Engineer: A tyrosine flanked by a strand and a long loop marks this site on UPF0125 protein GL2_20610, from Gammaproteobacteria.

The target sequence is: MTEDKMISVEVVYALPHEQRLMRLLVKQGTTAREALIRSGIPEEYPEVDPDSAKMGIFAQPFGSKGLPPAENYQLQPGDRVEVYRPLIADPKEARKQRAEKAKRLAEKKKDAEGP

The starting minibinder, 85 residues long, is: SEEEIKKELIELIAEILVKNPIQPKEEIIELIKELAKENFPEEEQKSLGFNKFLNKFERLGPKESLGSKVLSFEEAVEEIEKIFQ

Structure prediction before any mutation:
């Protein structure tokens, strides 16, 4: 028998050094996509498209490896829905450190007396 | 030194985690692999036990996943060092 039972869920969206975690009470049967829409995250972060944002749970995207799409995943009590951003693949600081070290080693070899 | 190269690898991984909080585990692992391949010769990866690190990282549970946390750089380094042990 279906009733208007409310369940507690979370929706999380994070930027470097910052996290936006929304705790929601939603009706039993609410989907992960509906929770994103109700979270207010798309209003706060316009880059999050409420209809198409990539989402998941347990570090796994919806629609993969046995998970239904976000539009069909019915939330369970305590679920924490994840809203994903495009990956940032720029390890600028690590590359800088390796470049500086290589530069010091080259300078040290120049200072060494030749054969 | 091997210790300095390991620190550099740990710091690369830490930077990736700090810049990409809350990501699918598989995508974080692939990004770590790609950037390590670009920045560390295969011989360095082998000597540092990079594959062992990746296996441990992949086996972390959802609550322990470093890609599901917002960490400072120093916190990320500490967590990554634990996995290398």
């Amino acid at each position: 028998m279906t009733e208007d039972k409310m369940i507690s869920v979370e929706v999380v969206y994070a930027l470097p050094h910052e996290q936006r975690l929304m705790r929601l009470l939603v009706k039993q049967g609410t989907t992960a996509r509906e929770a994103l829409i109700r979270s207010g995250i798309p209003e706060e972060y316009p880059e999050v498209d409420p209809d198409s944002a990539k989402m998941g749970i347990f570090a796994q995207p919806f629609g993969s490896k046995g998970l239904p799409p976000a539009e069909n995943y019915q939330l369970q009590p305590g679920d924490r829905v994840e809203v994903y951003r495009p990956l940032i693949a720029d390890p600028k600081e690590a590359r800088k450190q390796r470049a500086e070290k290589a530069k010091r080693l080259a300078e040290k070899k120049k200072d060494a007396e030749g054969p | 030194s091997e210790e300095e190269i390991k620190k550099e690898l740990i710091e690369l991984i830490a930077e990736i985690l700090v810049k990409n909080p809350i990501q699918p585990k598989e995508e974080i692992i692939e990004l770590i692999k790609e950037l390590a391949k670009e920045n560390f010769p295969e011989e360095e990866q082998k000597s540092l036990g990079f594959n062992k690190f990746l296996n441990k990282f992949e086996r972390l549970g959802p609550k322990e996943s470093l890609g599901s946390k917002v960490l400072s750089f120093e916190e990320a380094v500490e967590e990554i060092e634990k996995i290398f042990q």

How do they meet?

Analyst: Every structure and outcome here comes from computation, with no experimental measurement behind it. The tyrosine is target Y84, and the binder's loop from N20 to P24 lies across it and its neighbours. The binder's first two helices reach the target stretch from P91 to R98.

Engineer: The first design makes the binder swaps P24E, E44L and S68D. What happens?

Analyst: P24 rests on target P61 and Y84, E44 pairs with target R98, and S68 grazes target A59, R80 and E82. The design ranks far lower than the start, with no reliable placement on the target. Trading a fitted proline ring for a charge may contribute, but the swaps can't be separated.

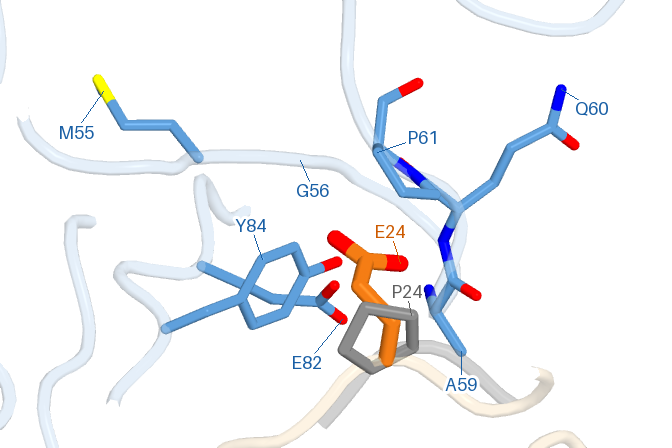
P24E laid onto the earlier pose near target P61 and Y84, with the old side chain gray, the new one orange and target residues blue. Here and below, any dashes link polar atoms that lie close in one sampled model; the description keeps to bonds found in a majority of the models.

Engineer: What about I22P alone?

Analyst: I22 sits against target A14, E82 and Y84. The predicted effect is strongly negative, and no dependable pose emerges. Proline probably fills less of that space while restricting the loop's backbone.

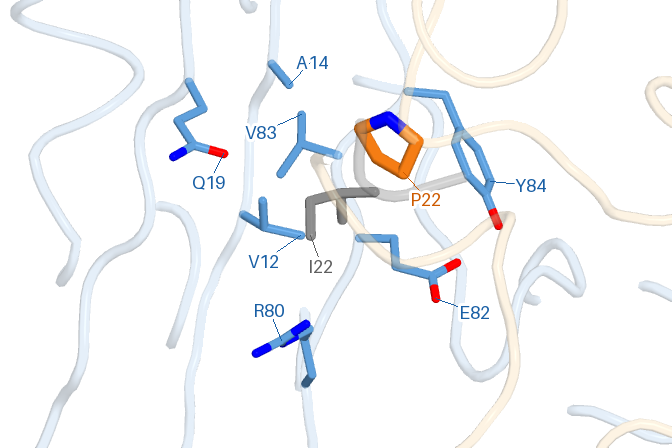
I22P beside target A14, E82 and Y84.

Engineer: How do E15D, K19L and E27A fare together?

Analyst: E15 touches target P91 and E93 and hydrogen-bonds to the backbone from K92 to A94. K19 bonds to the backbone of target D90, and E27 pairs with target K54. This design ranks higher and becomes the incumbent, the base for further swaps. D15 meets target A94 and forms a salt bridge with R98, L19 lies against target I88 and A94, and A27 only brushes target L87. Binder F73 also reaches target R98. New nonpolar contact and charge pairing plausibly outweigh the lost polar bonds.

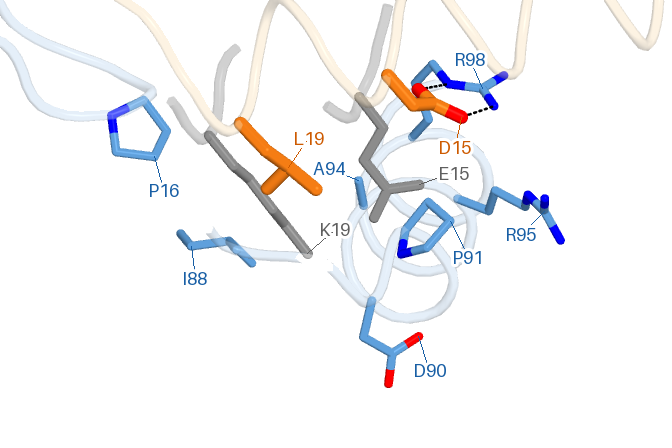
K19L and E15D near target I88, A94 and R98.

Engineer: And D15S, P21S and Q23Y?

Analyst: D15 has those contacts with target A94 and R98, P21 covers target A14, L15 and P16, and Q23 touches target L87 and bonds to the R85 backbone. The design comes out far behind in the prediction, without a trustworthy pose. Any of those interactions could be the costly loss.

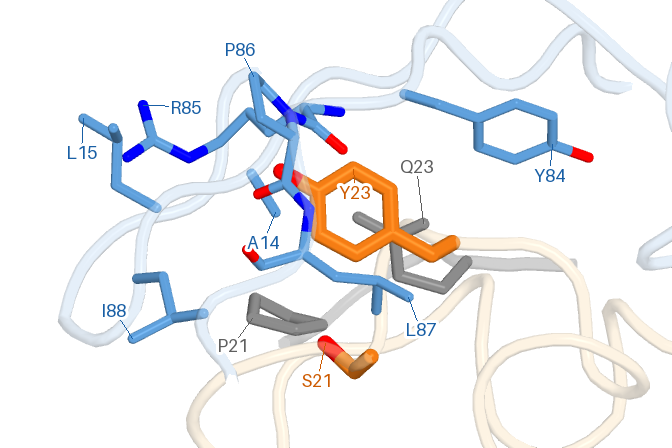
Q23Y and P21S laid onto the earlier pose near target A14, L15, R85 and L87.

Engineer: What does L71F do?

Analyst: L71 is a loop residue with no consistent target contact. The ranking is essentially unchanged, and the incumbent stays. Phenylalanine finds no steady partner either, which likely explains the tie.

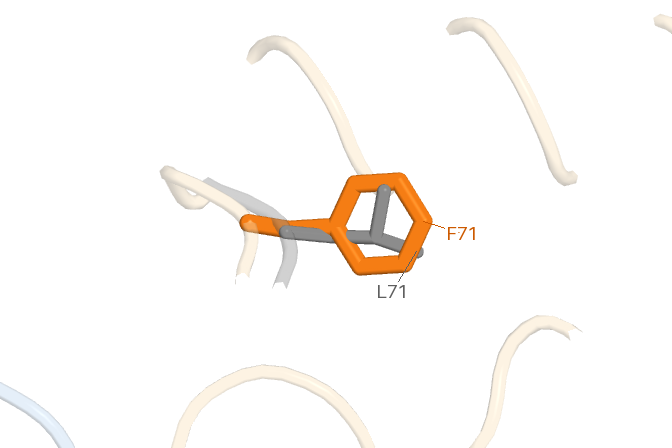
L71F, with no target residue close enough to draw.

Engineer: How about E11Q with N20G?

Analyst: E11 grazes target R98, while N20 lies against target L87 and I88 and hydrogen-bonds to the I88 backbone. The modelled interaction gets much weaker. Q11 gains a hydrogen bond to target R98, but G20 merely skims target R85 and L87. Losing the asparagine's grip and loosening the loop is a likely cause, though this pair doesn't isolate it.

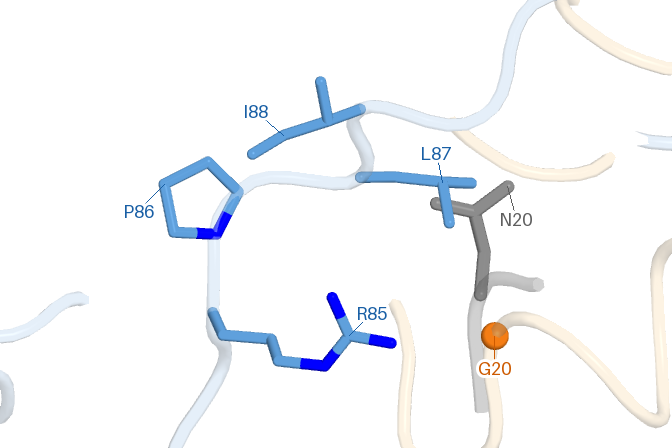
N20G beside target R85, L87 and I88.

Engineer: What follows from L19R and P24T?

Analyst: L19 contacts target I88 and A94, and P24 contacts target P61 and Y84. The design ranks far below the incumbent and has no reliable pose. Both swaps put polar groups at largely nonpolar contacts, so either could be responsible.

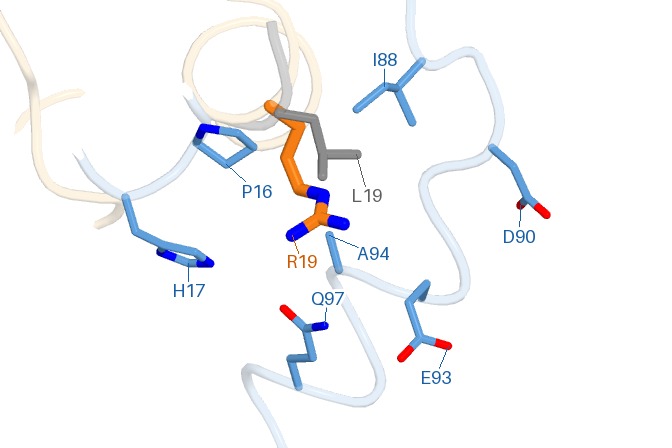
L19R laid onto the earlier pose near target I88, D90 and A94.

Engineer: And N20F by itself?

Analyst: N20 has its contact with target L87 and I88, including the backbone bond. The predicted effect is negative. The pose shifts, F20 keeps only target L87, and binder L19 leaves target I88. Since glycine and phenylalanine both lose the hydrogen bond, the position seems to need a compact polar group.

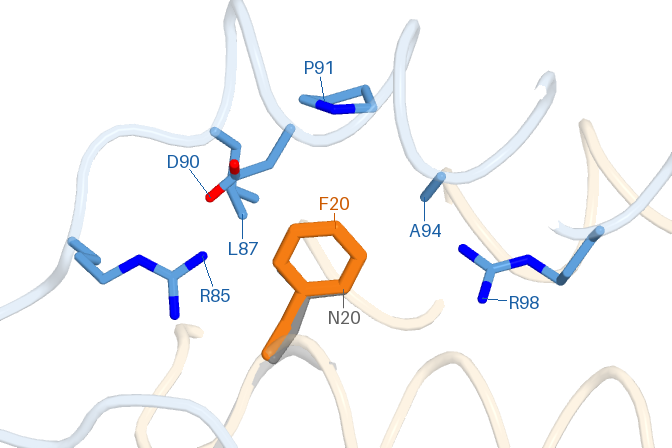
N20F, with the old binder laid onto the new pose, near target R85, L87 and P91.

Engineer: Where does K25N land?

Analyst: K25, at the start of the second helix, makes a backbone-to-backbone hydrogen bond with target A59. The design comes out about level in the prediction and isn't kept. N25 preserves the bond and adds some contact with that alanine. A main-chain interaction presumably tolerates either side chain.

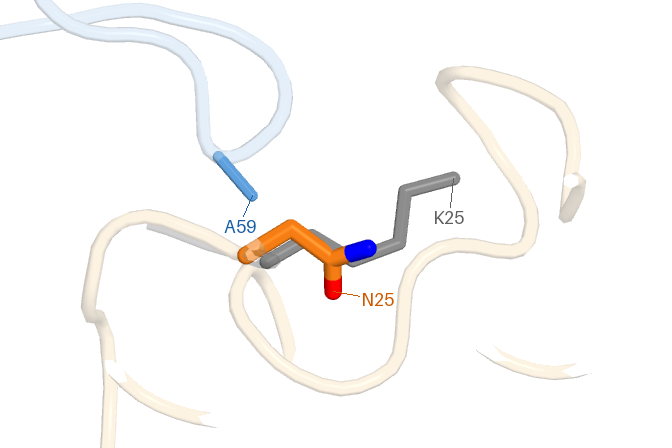
K25N beside target A59.

Engineer: Take L19K, E26P and L35F.

Analyst: L19 meets target I88 and A94, E26 pairs with target K65, and L35 rests on target P91. Together the swaps have a large negative predicted effect. F35 spreads over target A89, D90, P91 and A94, but K19 and P26 hardly reach the target. The salt bridges from binder positions 15 and 26 disappear, although binder E8 picks up target R98. The losses apparently outweigh the ring's wider coverage.

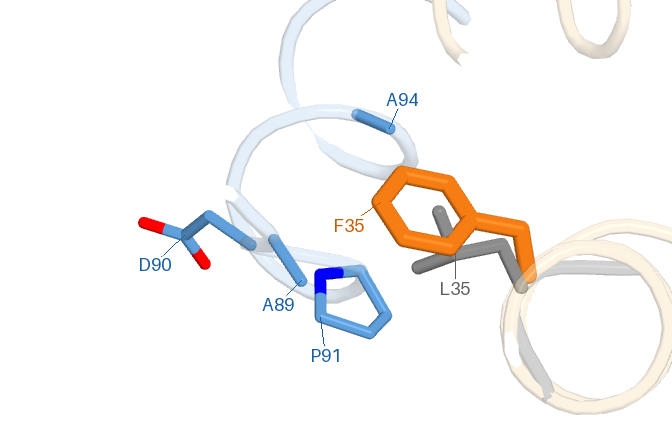
L35F, with the old binder laid onto the new pose, near target A89, D90, P91 and A94.

Engineer: What about S65N and G67A?

Analyst: Both sit in a binder loop, where S65 grazes target A59 and G67 has no steady partner. The design comes out ahead in the prediction and is the new incumbent. N65 only brushes target F58 and A59, and A67 brushes the latter, so contacts don't explain the gain. Replacing glycine might steady the loop.

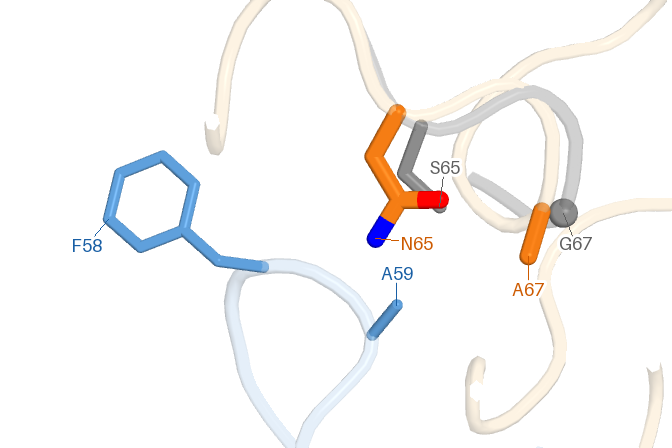
S65N and G67A near target F58 and A59.

Engineer: How do I22F, Q23M and A27E compare with that?

Analyst: I22 now nestles among target V12, A14, E82 and Y84. Q23 bonds to the target R85 backbone and touches L87, which binder A27 only skims. The design ranks far lower, with no dependable pose. Phenylalanine may be too bulky, and methionine lacks glutamine's hydrogen-bonding amide.

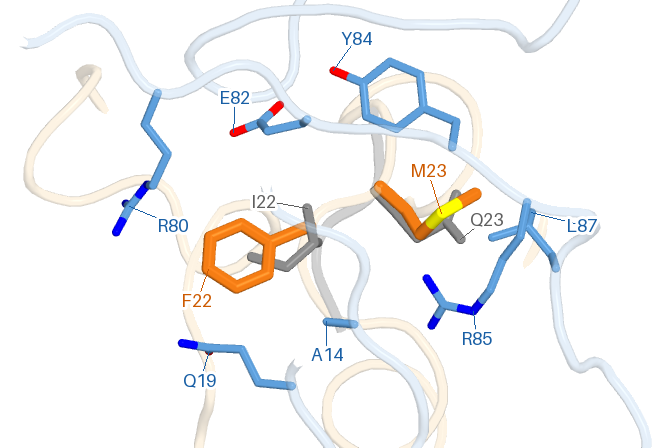
I22F and Q23M near target A14, E82, Y84, R85 and L87.

Engineer: What does S68L do?

Analyst: S68 hydrogen-bonds to target R80 and E82 in the incumbent, with its backbone also bonding to that arginine. The modelled interaction gets stronger, and the swap is carried forward. L68 lies against target A59 and E82, and binder V70 gains target H17 while binder P62 leaves target F58. Nonpolar coverage seems worth more here than serine's hydrogen bonds, which water can replace.

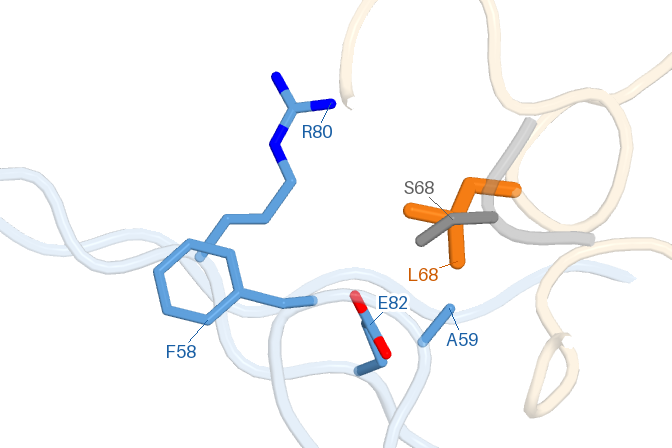
S68L among target F58, A59, R80 and E82.

Engineer: And L68E with F73I?

Analyst: L68 covers target A59 and E82, and F73 leans on target R98. This pair falls far behind in the prediction. E68 touches target F58 and A59 and forms a salt bridge with R80, but sits close to the negative charge of target E82. I73 has no steady contact, and binder D15 loses its salt bridge. Repulsion and a looser hold on target R98 are both plausible causes.

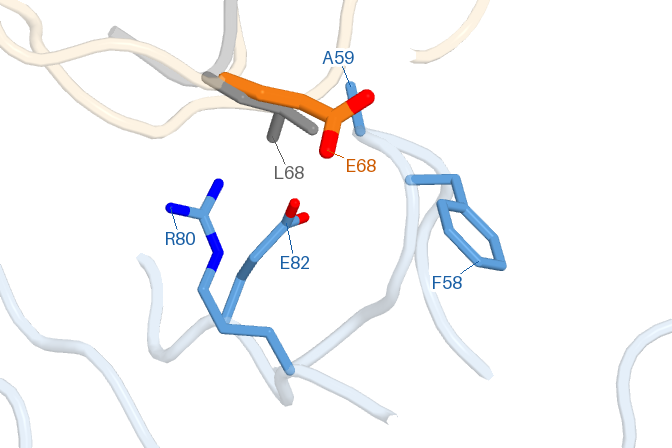
L68E among target F58, A59, R80 and E82.

Engineer: What happens with N20D, Q23R and E26A?

Analyst: N20 and Q23 bond to the target backbone at I88 and R85, and E26 pairs with target K65. The predicted effect is strongly negative. D20 bonds to the backbone of target A89 instead, and R23 to that of target R85 and P86. A26 has no steady partner, and binder D15 loses target R98. The new bonds apparently can't make up for the original geometry and the lost salt bridges.

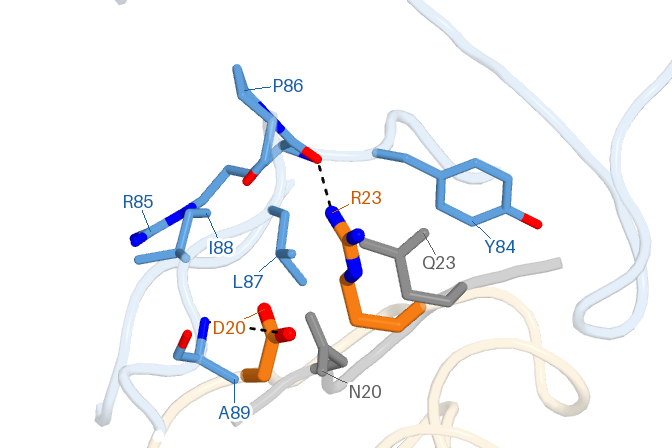
Q23R and N20D along target R85, P86, L87, I88 and A89.

Engineer: How does I28W fare?

Analyst: I28, in the second helix, only grazes target L87. The modelled interaction becomes far weaker. W28 has no steady target contact, and binder I22 actually regains target Y84, so the contacts offer little explanation. The large ring may disturb the binder's own packing.

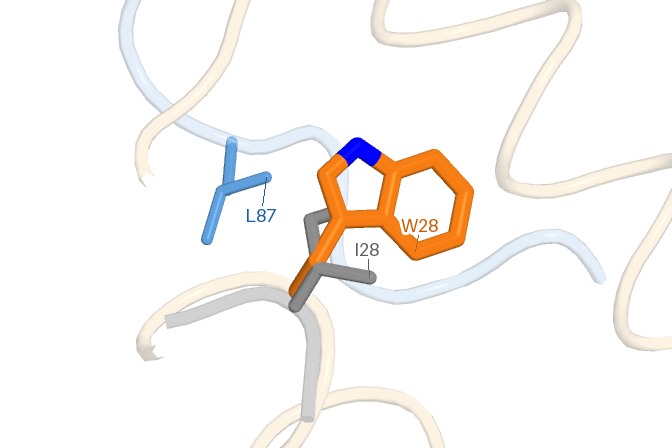
I28W near target L87.

Engineer: Consider A27D, N65T and L71F.

Analyst: The old residues lightly touch target L87, A59 and H17, respectively. The design ranks about the same, so the incumbent stands. D27 forms a salt bridge with target K54, while T65 and F71 stay marginal. That charge pair may add little, consistent with the earlier gain in the design containing E27A.

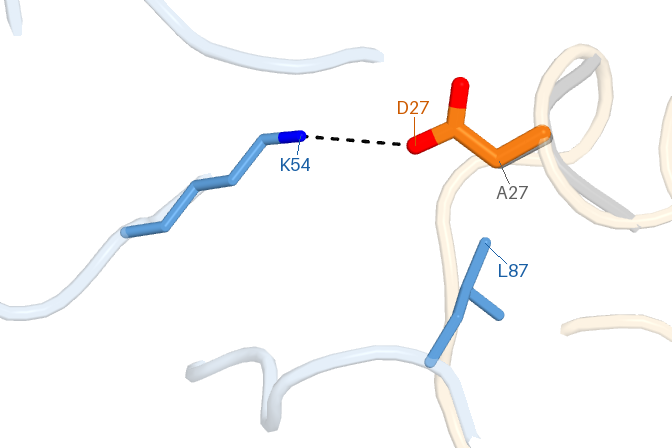
A27D near target K54 and L87.

Engineer: And D15H, I22Y and N65L?

Analyst: D15 pairs with target R98, I22 fits against target V12, A14 and E82, and N65 skims target A59. The prediction puts this design far behind. Y22 keeps those neighbours and hydrogen-bonds to target R80, but H15 and L65 have no steady contact. Binder P21 loses target L15 and P16, and binder L68 loses target A59. The ring may push its neighbours away, compounding the lost salt bridge.

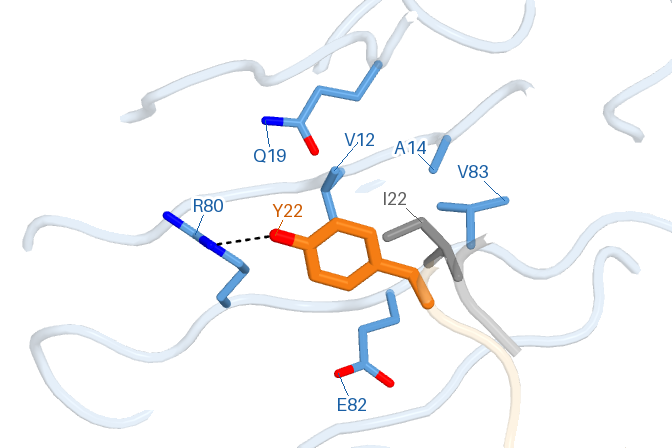
I22Y among target V12, A14, R80 and E82.

Engineer: Which design is best overall?

Analyst: The one carrying E15D, K19L, E27A, S65N, G67A and S68L, which ranks far higher than the start.

Its sequence is: SEEEIKKELIELIADILVLNPIQPKEAIIELIKELAKENFPEEEQKSLGFNKFLNKFERLGPKENLALKVLSFEEAVEEIEKIFQ

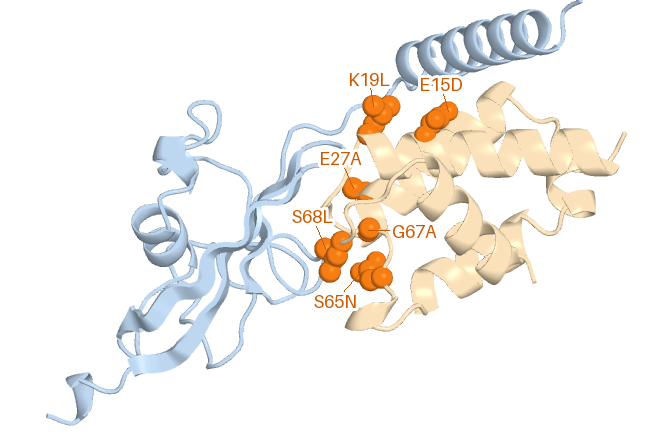
The final complex, with the target pale blue, the binder pale orange and side chains that differ from the start as orange spheres.

Engineer: So what does this target want from a binder?

Analyst: The predictions favor an intact central loop. Binder N20 and Q23 offer neutral amides to the target backbone at I88 and R85. Binder P21 lays its ring on target A14 to P16, and P24 does so on target P61 and Y84. Between them, binder I22 fits a branched aliphatic chain against target V12, A14 and E82.

Around that loop, they favor leucine at binder position 68, against target A59 and E82, and leucine at 19, against target I88 and P91. Target R98 is held by the binder's acidic E11 and D15 and aromatic F73. Binder E26 pairs with target K65, while binder L31 and L35 cover target L87, A89 and P91.

They disfavor proline or aromatic rings at binder position 22, replacing N20, positive charge at 19, polar replacements for P24, acid at 68 and tryptophan at 28. Single swaps support the preferences at 20, 22, 28 and 68, though only for the substitutions tried alone, and the rest is inferred from combined swaps or modelled contacts. An added hydrogen bond or salt bridge isn't enough for a predicted gain if the surrounding fit suffers.